Side chain by side chain: a minibinder for TsaE

TsaE is a bacterial protein that helps make threonylcarbamoyladenosine, a modified nucleoside in tRNA. The site considered here spans exposed strand residues and neighboring loops and helices, mixing hydrophobic surface with acidic side chains.

The target sequence: MSGAAQPTRSRRLVSPSPEETHRLGVKLGQLLQPGDFVGLVGDLGAGKTHLVRGVAEGAGVAQSEVASPTFAIVYPYEGRIPLYHADLYRLTDYDELYATGFLDLVGGDHAMLVEWLDRIPQAAPRDFLRVTLRHAGEDARSLDVEAFGARPAALLEAWLG

The starting design, a 63-residue minibinder: SKRDKYSDPKQFKLESKLARKMFKNYLRRNPGEKGDKKSLKKFLKIVFGNEEVQEIILEFLLK

Predicted structure:
Amino acid sequence: MSGAAQPTRSRRLVSPSPEETHRLGVKLGQLLQPGDFVGLVGDLGAGKTHLVRGVAEGAGVAQSEVASPTFAIVYPYEGRIPLYHADLYRLTDYDELYATGFLDLVGGDHAMLVEWLDRIPQAAPRDFLRVTLRHAGEDARSLDVEAFGARPAALLEAWLG
Amino acid sequence: SKRDKYSDPKQFKLESKLARKMFKNYLRRNPGEKGDKKSLKKFLKIVFGNEEVQEIILEFLLK
Repeated sequence: MSGAAQPTRSRRLVSPSPEETHRLGVKLGQLLQPGDFVGLVGDLGAGKTHLVRGVAEGAGVAQSEVASPTFAIVYPYEGRIPLYHADLYRLTDYDELYATGFLDLVGGDHAMLVEWLDRIPQAAPRDFLRVTLRHAGEDARSLDVEAFGARPAALLEAWLG
Repeated sequence: SKRDKYSDPKQFKLESKLARKMFKNYLRRNPGEKGDKKSLKKFLKIVFGNEEVQEIILEFLLK
């Protein structure tokens, strides 16, 4: 549990539209492998939903199967690989997360896409990709992408160059 | 109704299987819980934010 780790690689870019944010998600979803953990950070309306829907599409999940995770903290999807979609918004702290059994899902033979990671940063494994979305005017969003570890760095490079 | 949104039998099976897996993990991490119906209801309330969804999953997991 370290808040001081530096990323192995990072990138900053601007998405001009929800459509571009979705397309970025599709590209990322096509690249996901089992064991990948992607954490999403950003306020309500920052574009996380568009990115999530893109990732699910890129991973081969039918869009009719993508549901809002506000009902449950973790949703499973079947795509090219198994994908767990989690939303930590309703949890208050690490102790509550620990009690749910969520941490036993980390590092399995599935990819994980975790929204509101900043609510409980300790949910992330040592090696992961963190995507922070912020408003950048009108429909534009800025993305700060940080890769922690060799595999996440390779994923970031394949995703964004 | 939330039950209508869970009419996809494939997705419902996936969610129920995950819920069962997480319940086992929950019991491991909460040794005071007995693994009975009361424990399962408490777990589902934490994991699912909608009471109708909790009831649907509860009925399935008790089978």

The binder's second helix lies across target Val74, Pro76 and Leu105, with target Glu65 and Glu78 near one end and Asp104 near the other. Binder residues 47 to 50 run alongside the target loop from Phe71 to Ile73. Each variant makes one substitution in the running best, the top design so far. All structures and outcomes here are computed predictions, not laboratory measurements.

1. Once L18P is made, the predicted interaction with the target is severely undermined. Binder Leu18 sits midway along the second helix, nestled against target Val74, Pro76, Tyr84 and Leu105. The proline variant cannot be placed reliably on the target. Proline lacks both leucine's reach and the backbone NH that a helix needs, so it probably harms packing and helix alike. Leu18 stays.

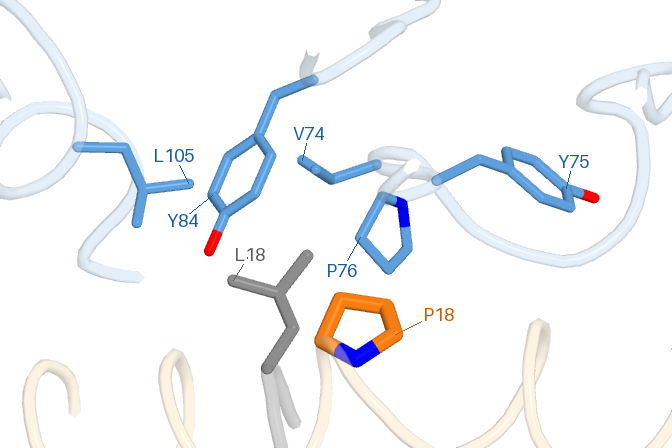
L18P near target Val74, Pro76, Tyr84 and Leu105, with the old side chain in gray, the new one in orange and target residues in blue. Throughout, dashed lines are the polar contacts of just the one model drawn; only those that persist from model to model count as bonds in the text.

2. If I had to sum up the predicted effect of L18V in a word, it'd be worse. Valine keeps the position hydrophobic, but again no dependable pose emerges. It is shorter than leucine and less comfortable in a helix, which suggests that this patch asks for a particular shape as well as a nonpolar surface. The starting design remains the running best.

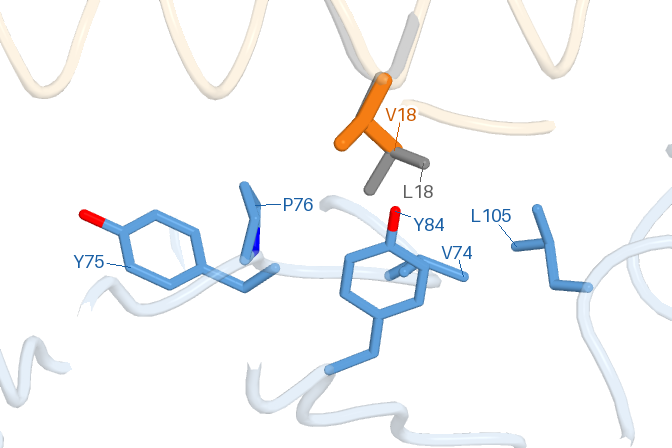
L18V with target Val74, Pro76, Tyr84 and Leu105.

3. The M22F variant is compared with the running best, and its predicted binding is judged far worse. Binder Met22, a helical turn beyond Leu18, rests on target Val74 and Leu105. With phenylalanine, the complex is too uncertain to read contacts from. A rigid ring may not fit where flexible methionine can, and Met22 is kept.

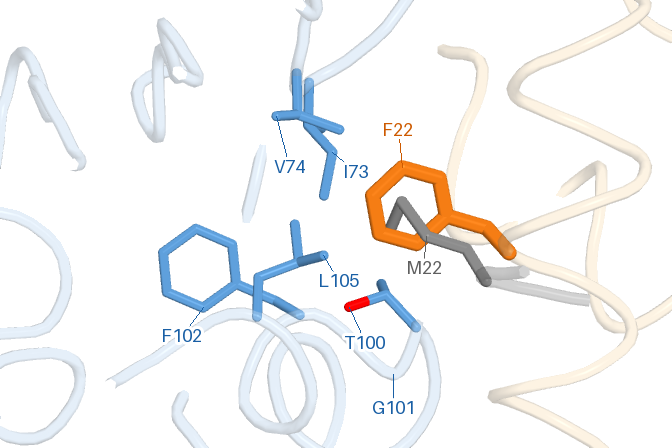
M22F among target Val74, Thr100, Phe102 and Leu105.

4. L14N vs. the running best, in predicted binding: advantage to the running best. Binder Leu14, a turn before Leu18, lies against target Pro76 and Glu78, whereas the asparagine variant finds no convincing placement. A short polar amide is likely a poor cover for proline's nonpolar ring. The substitution is dropped.

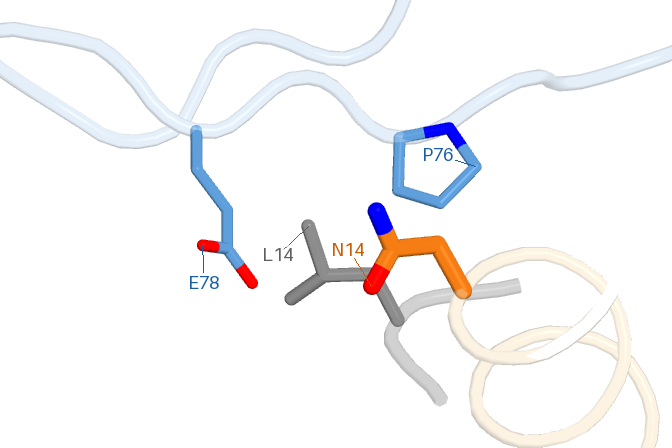
L14N beside target Pro76 and Glu78.

5. Once K2F is made, the modelled interaction is preserved much as in the running best. Lys2, in the binder's first helix, only grazes target Phe71, and phenylalanine makes no lasting contact at all. There seems to be little to gain or lose this far out, so Lys2 stays.

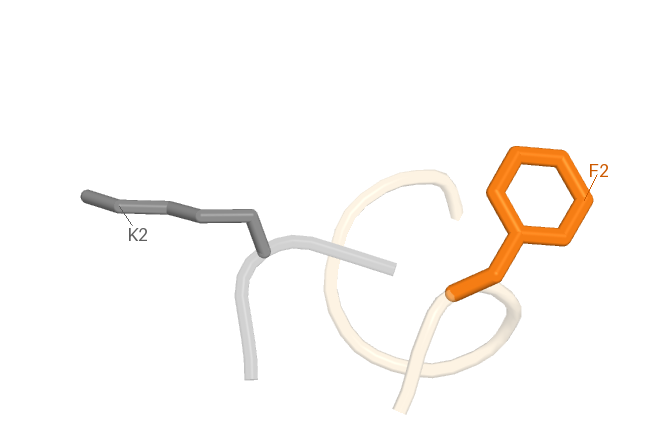
K2F, with the old binder laid onto the new pose and no target residue near enough to draw.

6. In a word, the forecast for R28Y is neutral. Binder Arg28, late in the second helix, forms a salt bridge with target Asp104, while tyrosine has no consistent partner. Elsewhere, binder Asn50 gains a hydrogen bond to the backbone of target Pro69. Either the bridge is worth little or the new bond offsets its loss. The running best is unchanged.

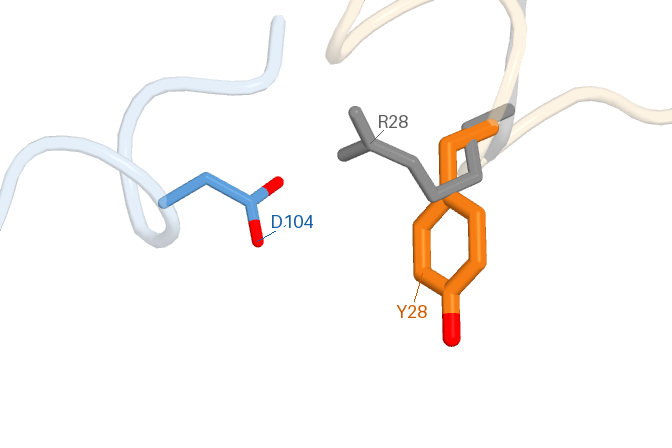
R28Y next to target Asp104.

7. The S7F variant is weighed against the running best, and its predicted binding comes out better. Binder Ser7, in the loop before the second helix, has no steady hold on the target, but phenylalanine reaches target Thr70. Binder Asn30 also settles against target Ala99, and the backbone of binder Val47 gains a hydrogen bond to target Arg90. The large ring plausibly extends the interface at its edge. S7F is carried forward.

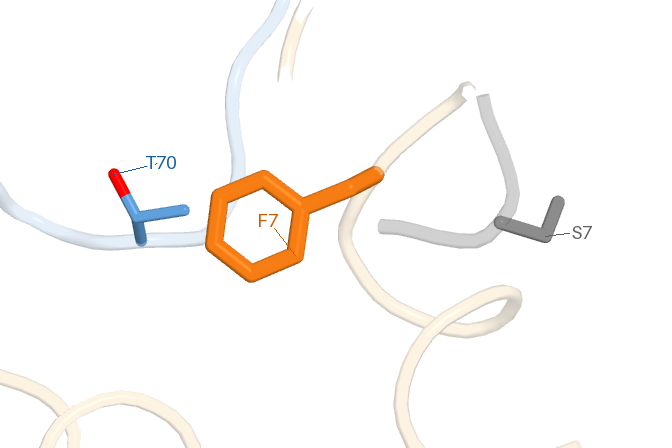
S7F near target Thr70, with the old binder laid onto the new pose.

8. R29Q vs. the running best: a large predicted advantage to the running best. Binder Arg29, at the end of the second helix, leans on target Tyr98 and forms a salt bridge with Asp104. Glutamine keeps both partners, but the bridge becomes a hydrogen bond from a neutral side chain, and binder Asn30 loses its packing against target Ala99. Arginine's charge and length appear to matter, so it stays.

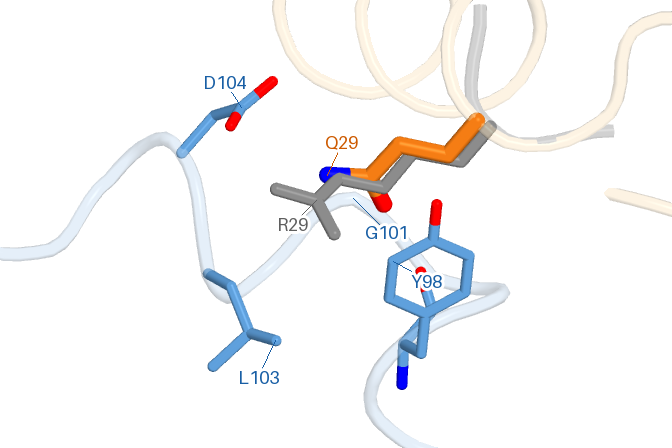
R29Q with target Tyr98, Gly101, Leu103 and Asp104.

9. Once G49K is made, the computed interaction is undermined. Gly49, in a binder loop, shares a backbone hydrogen bond with target Phe71. Lysine retains it and adds packing against target Arg90, so the contacts alone don't explain the decline. Neighboring positive charges, or the loss of glycine's backbone freedom, could be responsible. Gly49 is retained.

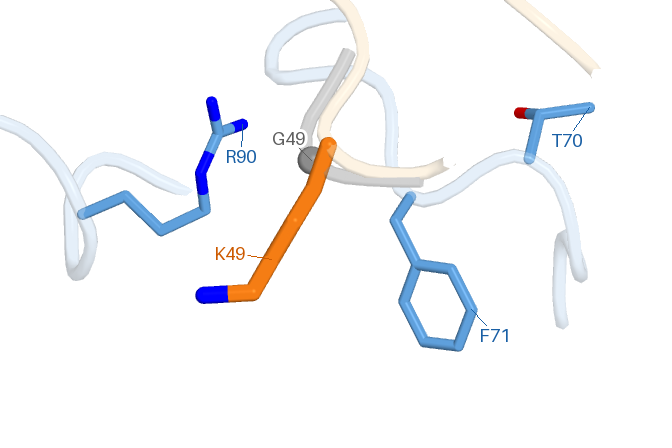
G49K beside target Thr70, Phe71 and Arg90.

10. If I had to sum up L18Y briefly, it'd be far worse in predicted binding. Leucine's contacts with target Val74, Pro76, Tyr84 and Leu105 give way to a complex with no trustworthy arrangement. Tyrosine is bulkier and carries a polar hydroxyl. Since proline and valine also fall short, the likeliest reading is a space closely matched to leucine, which keeps its place.

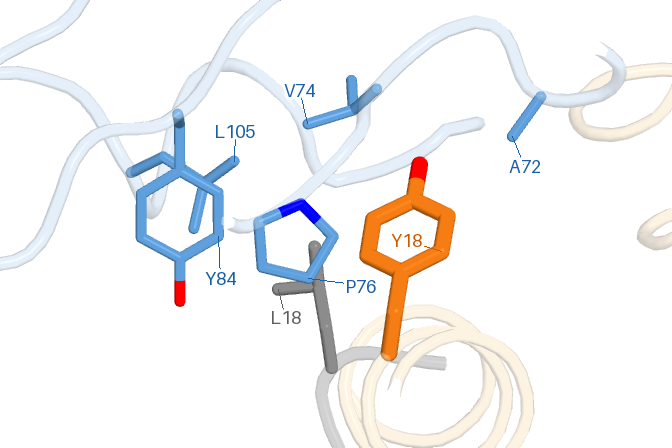
L18Y among target Ala72, Val74, Pro76, Tyr84 and Leu105.

11. The F48D variant is set against the running best, and its modelled binding is judged much worse. Binder Phe48, in the loop after the third helix, covers target Ala72. Aspartate touches both Ala72 and Phe71, but the backbone of binder Val47 loses its hydrogen bond to target Arg90. Pressing a carboxylate against nonpolar groups probably strips away its water with little in return. Phe48 stays.

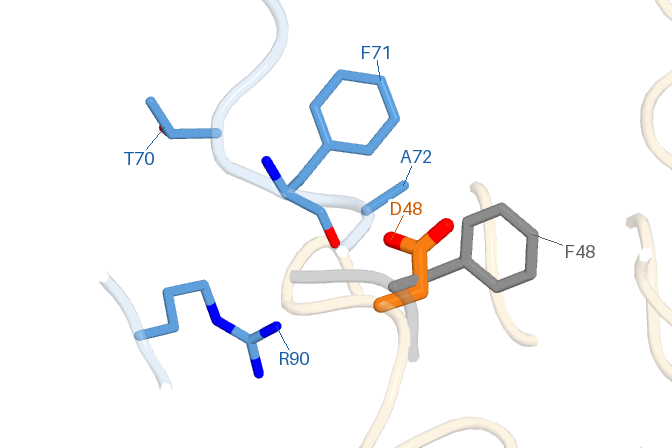
F48D with target Thr70, Phe71, Ala72 and Arg90.

12. K21L vs. the running best, in expected binding: roughly a tie. Binder Lys21, in the second helix, lies against target Leu105, which leucine only brushes. Binder Gln11 gains packing with target Tyr75, while binder Lys10 loses a salt bridge to target Glu65. Lysine's long carbon chain may already supply all the nonpolar contact that is useful here. K21L is not adopted.

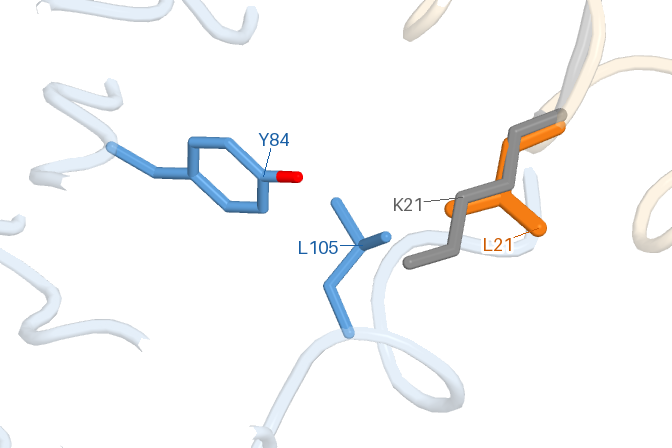
K21L near target Tyr84 and Leu105.

13. Once E15Q is made, the predicted interaction is strengthened. Binder Glu15, in the second helix, sits against target Pro76, whereas glutamine hydrogen-bonds to the backbone of target Val74. Its amide can donate a hydrogen bond, as a carboxylate cannot, and shedding a negative charge may also suit this acidic site. Binder Tyr6, Phe7 and Phe48 all gain packing against target Phe71, although hydrogen bonds from binder Gln11 to target Pro76 and binder Val47 to target Arg90 disappear. E15Q joins S7F in the running best.

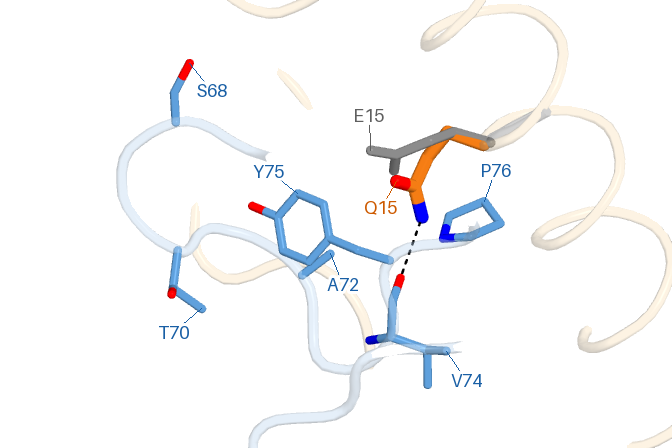
E15Q with target Ala72, Val74, Tyr75 and Pro76.

14. My one-word summary of the prediction for Y26F is neutral. Binder Tyr26, in the second helix, skims target Ala99, Thr100 and Gly101, and phenylalanine does the same. Binder Val47 regains its backbone hydrogen bond to target Arg90, while binder Arg28 loses its salt bridge with target Asp104. The hydroxyl looks dispensable, but removing it brings no clear gain, and Tyr26 remains.

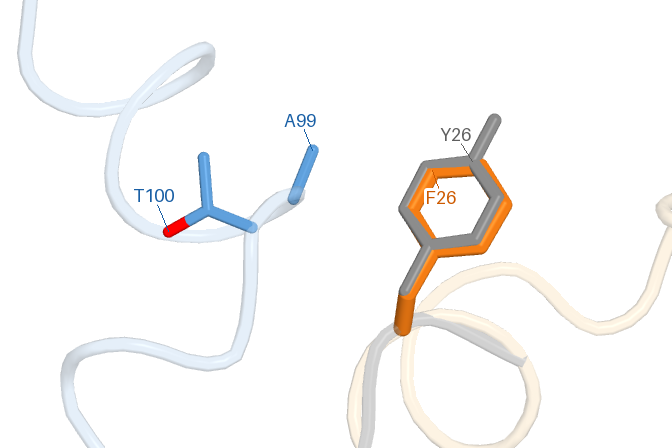
Y26F beside target Ala99 and Thr100.

15. The D8T variant is compared with the running best, and its computed binding is judged better. Binder Asp8, in the loop before the second helix, makes only glancing contact with target Glu65, another negative residue. Threonine both hydrogen-bonds to Glu65 and nestles against it. Binder Leu14 also picks up target Tyr77, though binder Lys10 loses its salt bridge to Glu65. Trading a repelling charge for a hydrogen-bond donor is the probable benefit. D8T is carried forward.

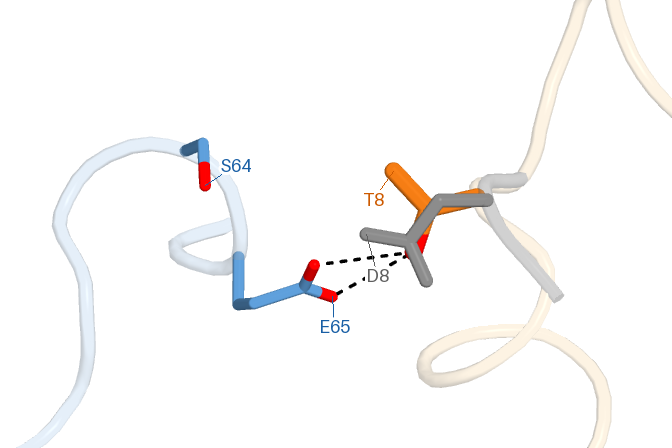
D8T next to target Ser64 and Glu65.

16. F48M vs. the running best, in predicted binding: about even. Binder Phe48 now contacts target Phe71 and Ala72. Methionine holds only Ala72, and binder Ile46 loses its packing against target Thr100. Read alongside the aspartate variant, this suggests that position 48 needs hydrophobic character more than an aromatic ring. Phe48 is kept.

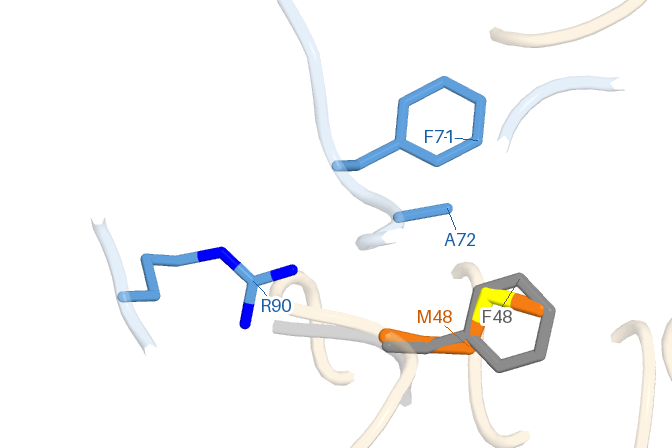
F48M with target Phe71, Ala72 and Arg90.

The best design overall combines S7F, D8T and E15Q. It is predicted to bind far better than the starting design, and its interface is modelled with confidence.

Its sequence: SKRDKYFTPKQFKLQSKLARKMFKNYLRRNPGEKGDKKSLKKFLKIVFGNEEVQEIILEFLLK

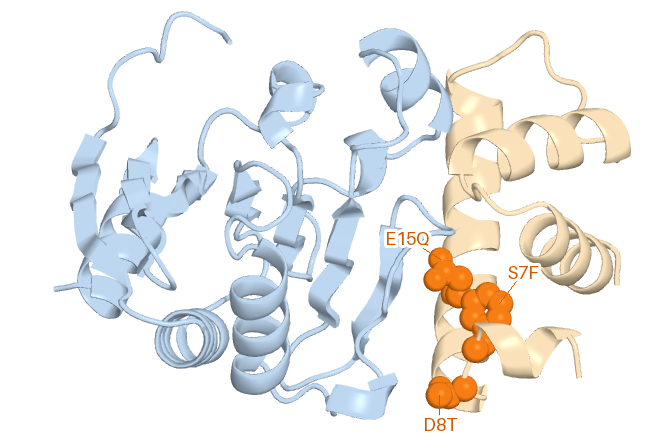
The whole final complex, with the target in pale blue, the binder in pale orange and the side chains that differ from the start as orange spheres.

So what does TsaE want from a binder? The predictions favor a hydrophobic helix face, made of binder Leu14, Leu18 and Met22, over target Val74, Pro76, Tyr84 and Leu105. Beside it, they prefer a neutral amide at binder position 15 that can bond to the target's strand backbone. At the far end they favor binder Arg29, long and positive, against target Tyr98 and Asp104.

In the binder's loops, the predictions favor an aromatic ring at position 7 and a hydrophobic side chain at 48, around target Phe71 and Ala72. They also prefer glycine to lysine at 49, and a small, uncharged hydrogen-bond donor at 8, facing target Glu65. Binder positions 2, 21, 26 and 28 each tolerate the one substitution tried.

The changes to avoid, by these predictions, are reshaping the side chain at binder position 18, putting a bulky ring at 22 or a short polar group at 14, and removing the charge at 29. Acidic residues at 8, 15 and 48 are disfavored too, with uncharged side chains expected to bind better at each.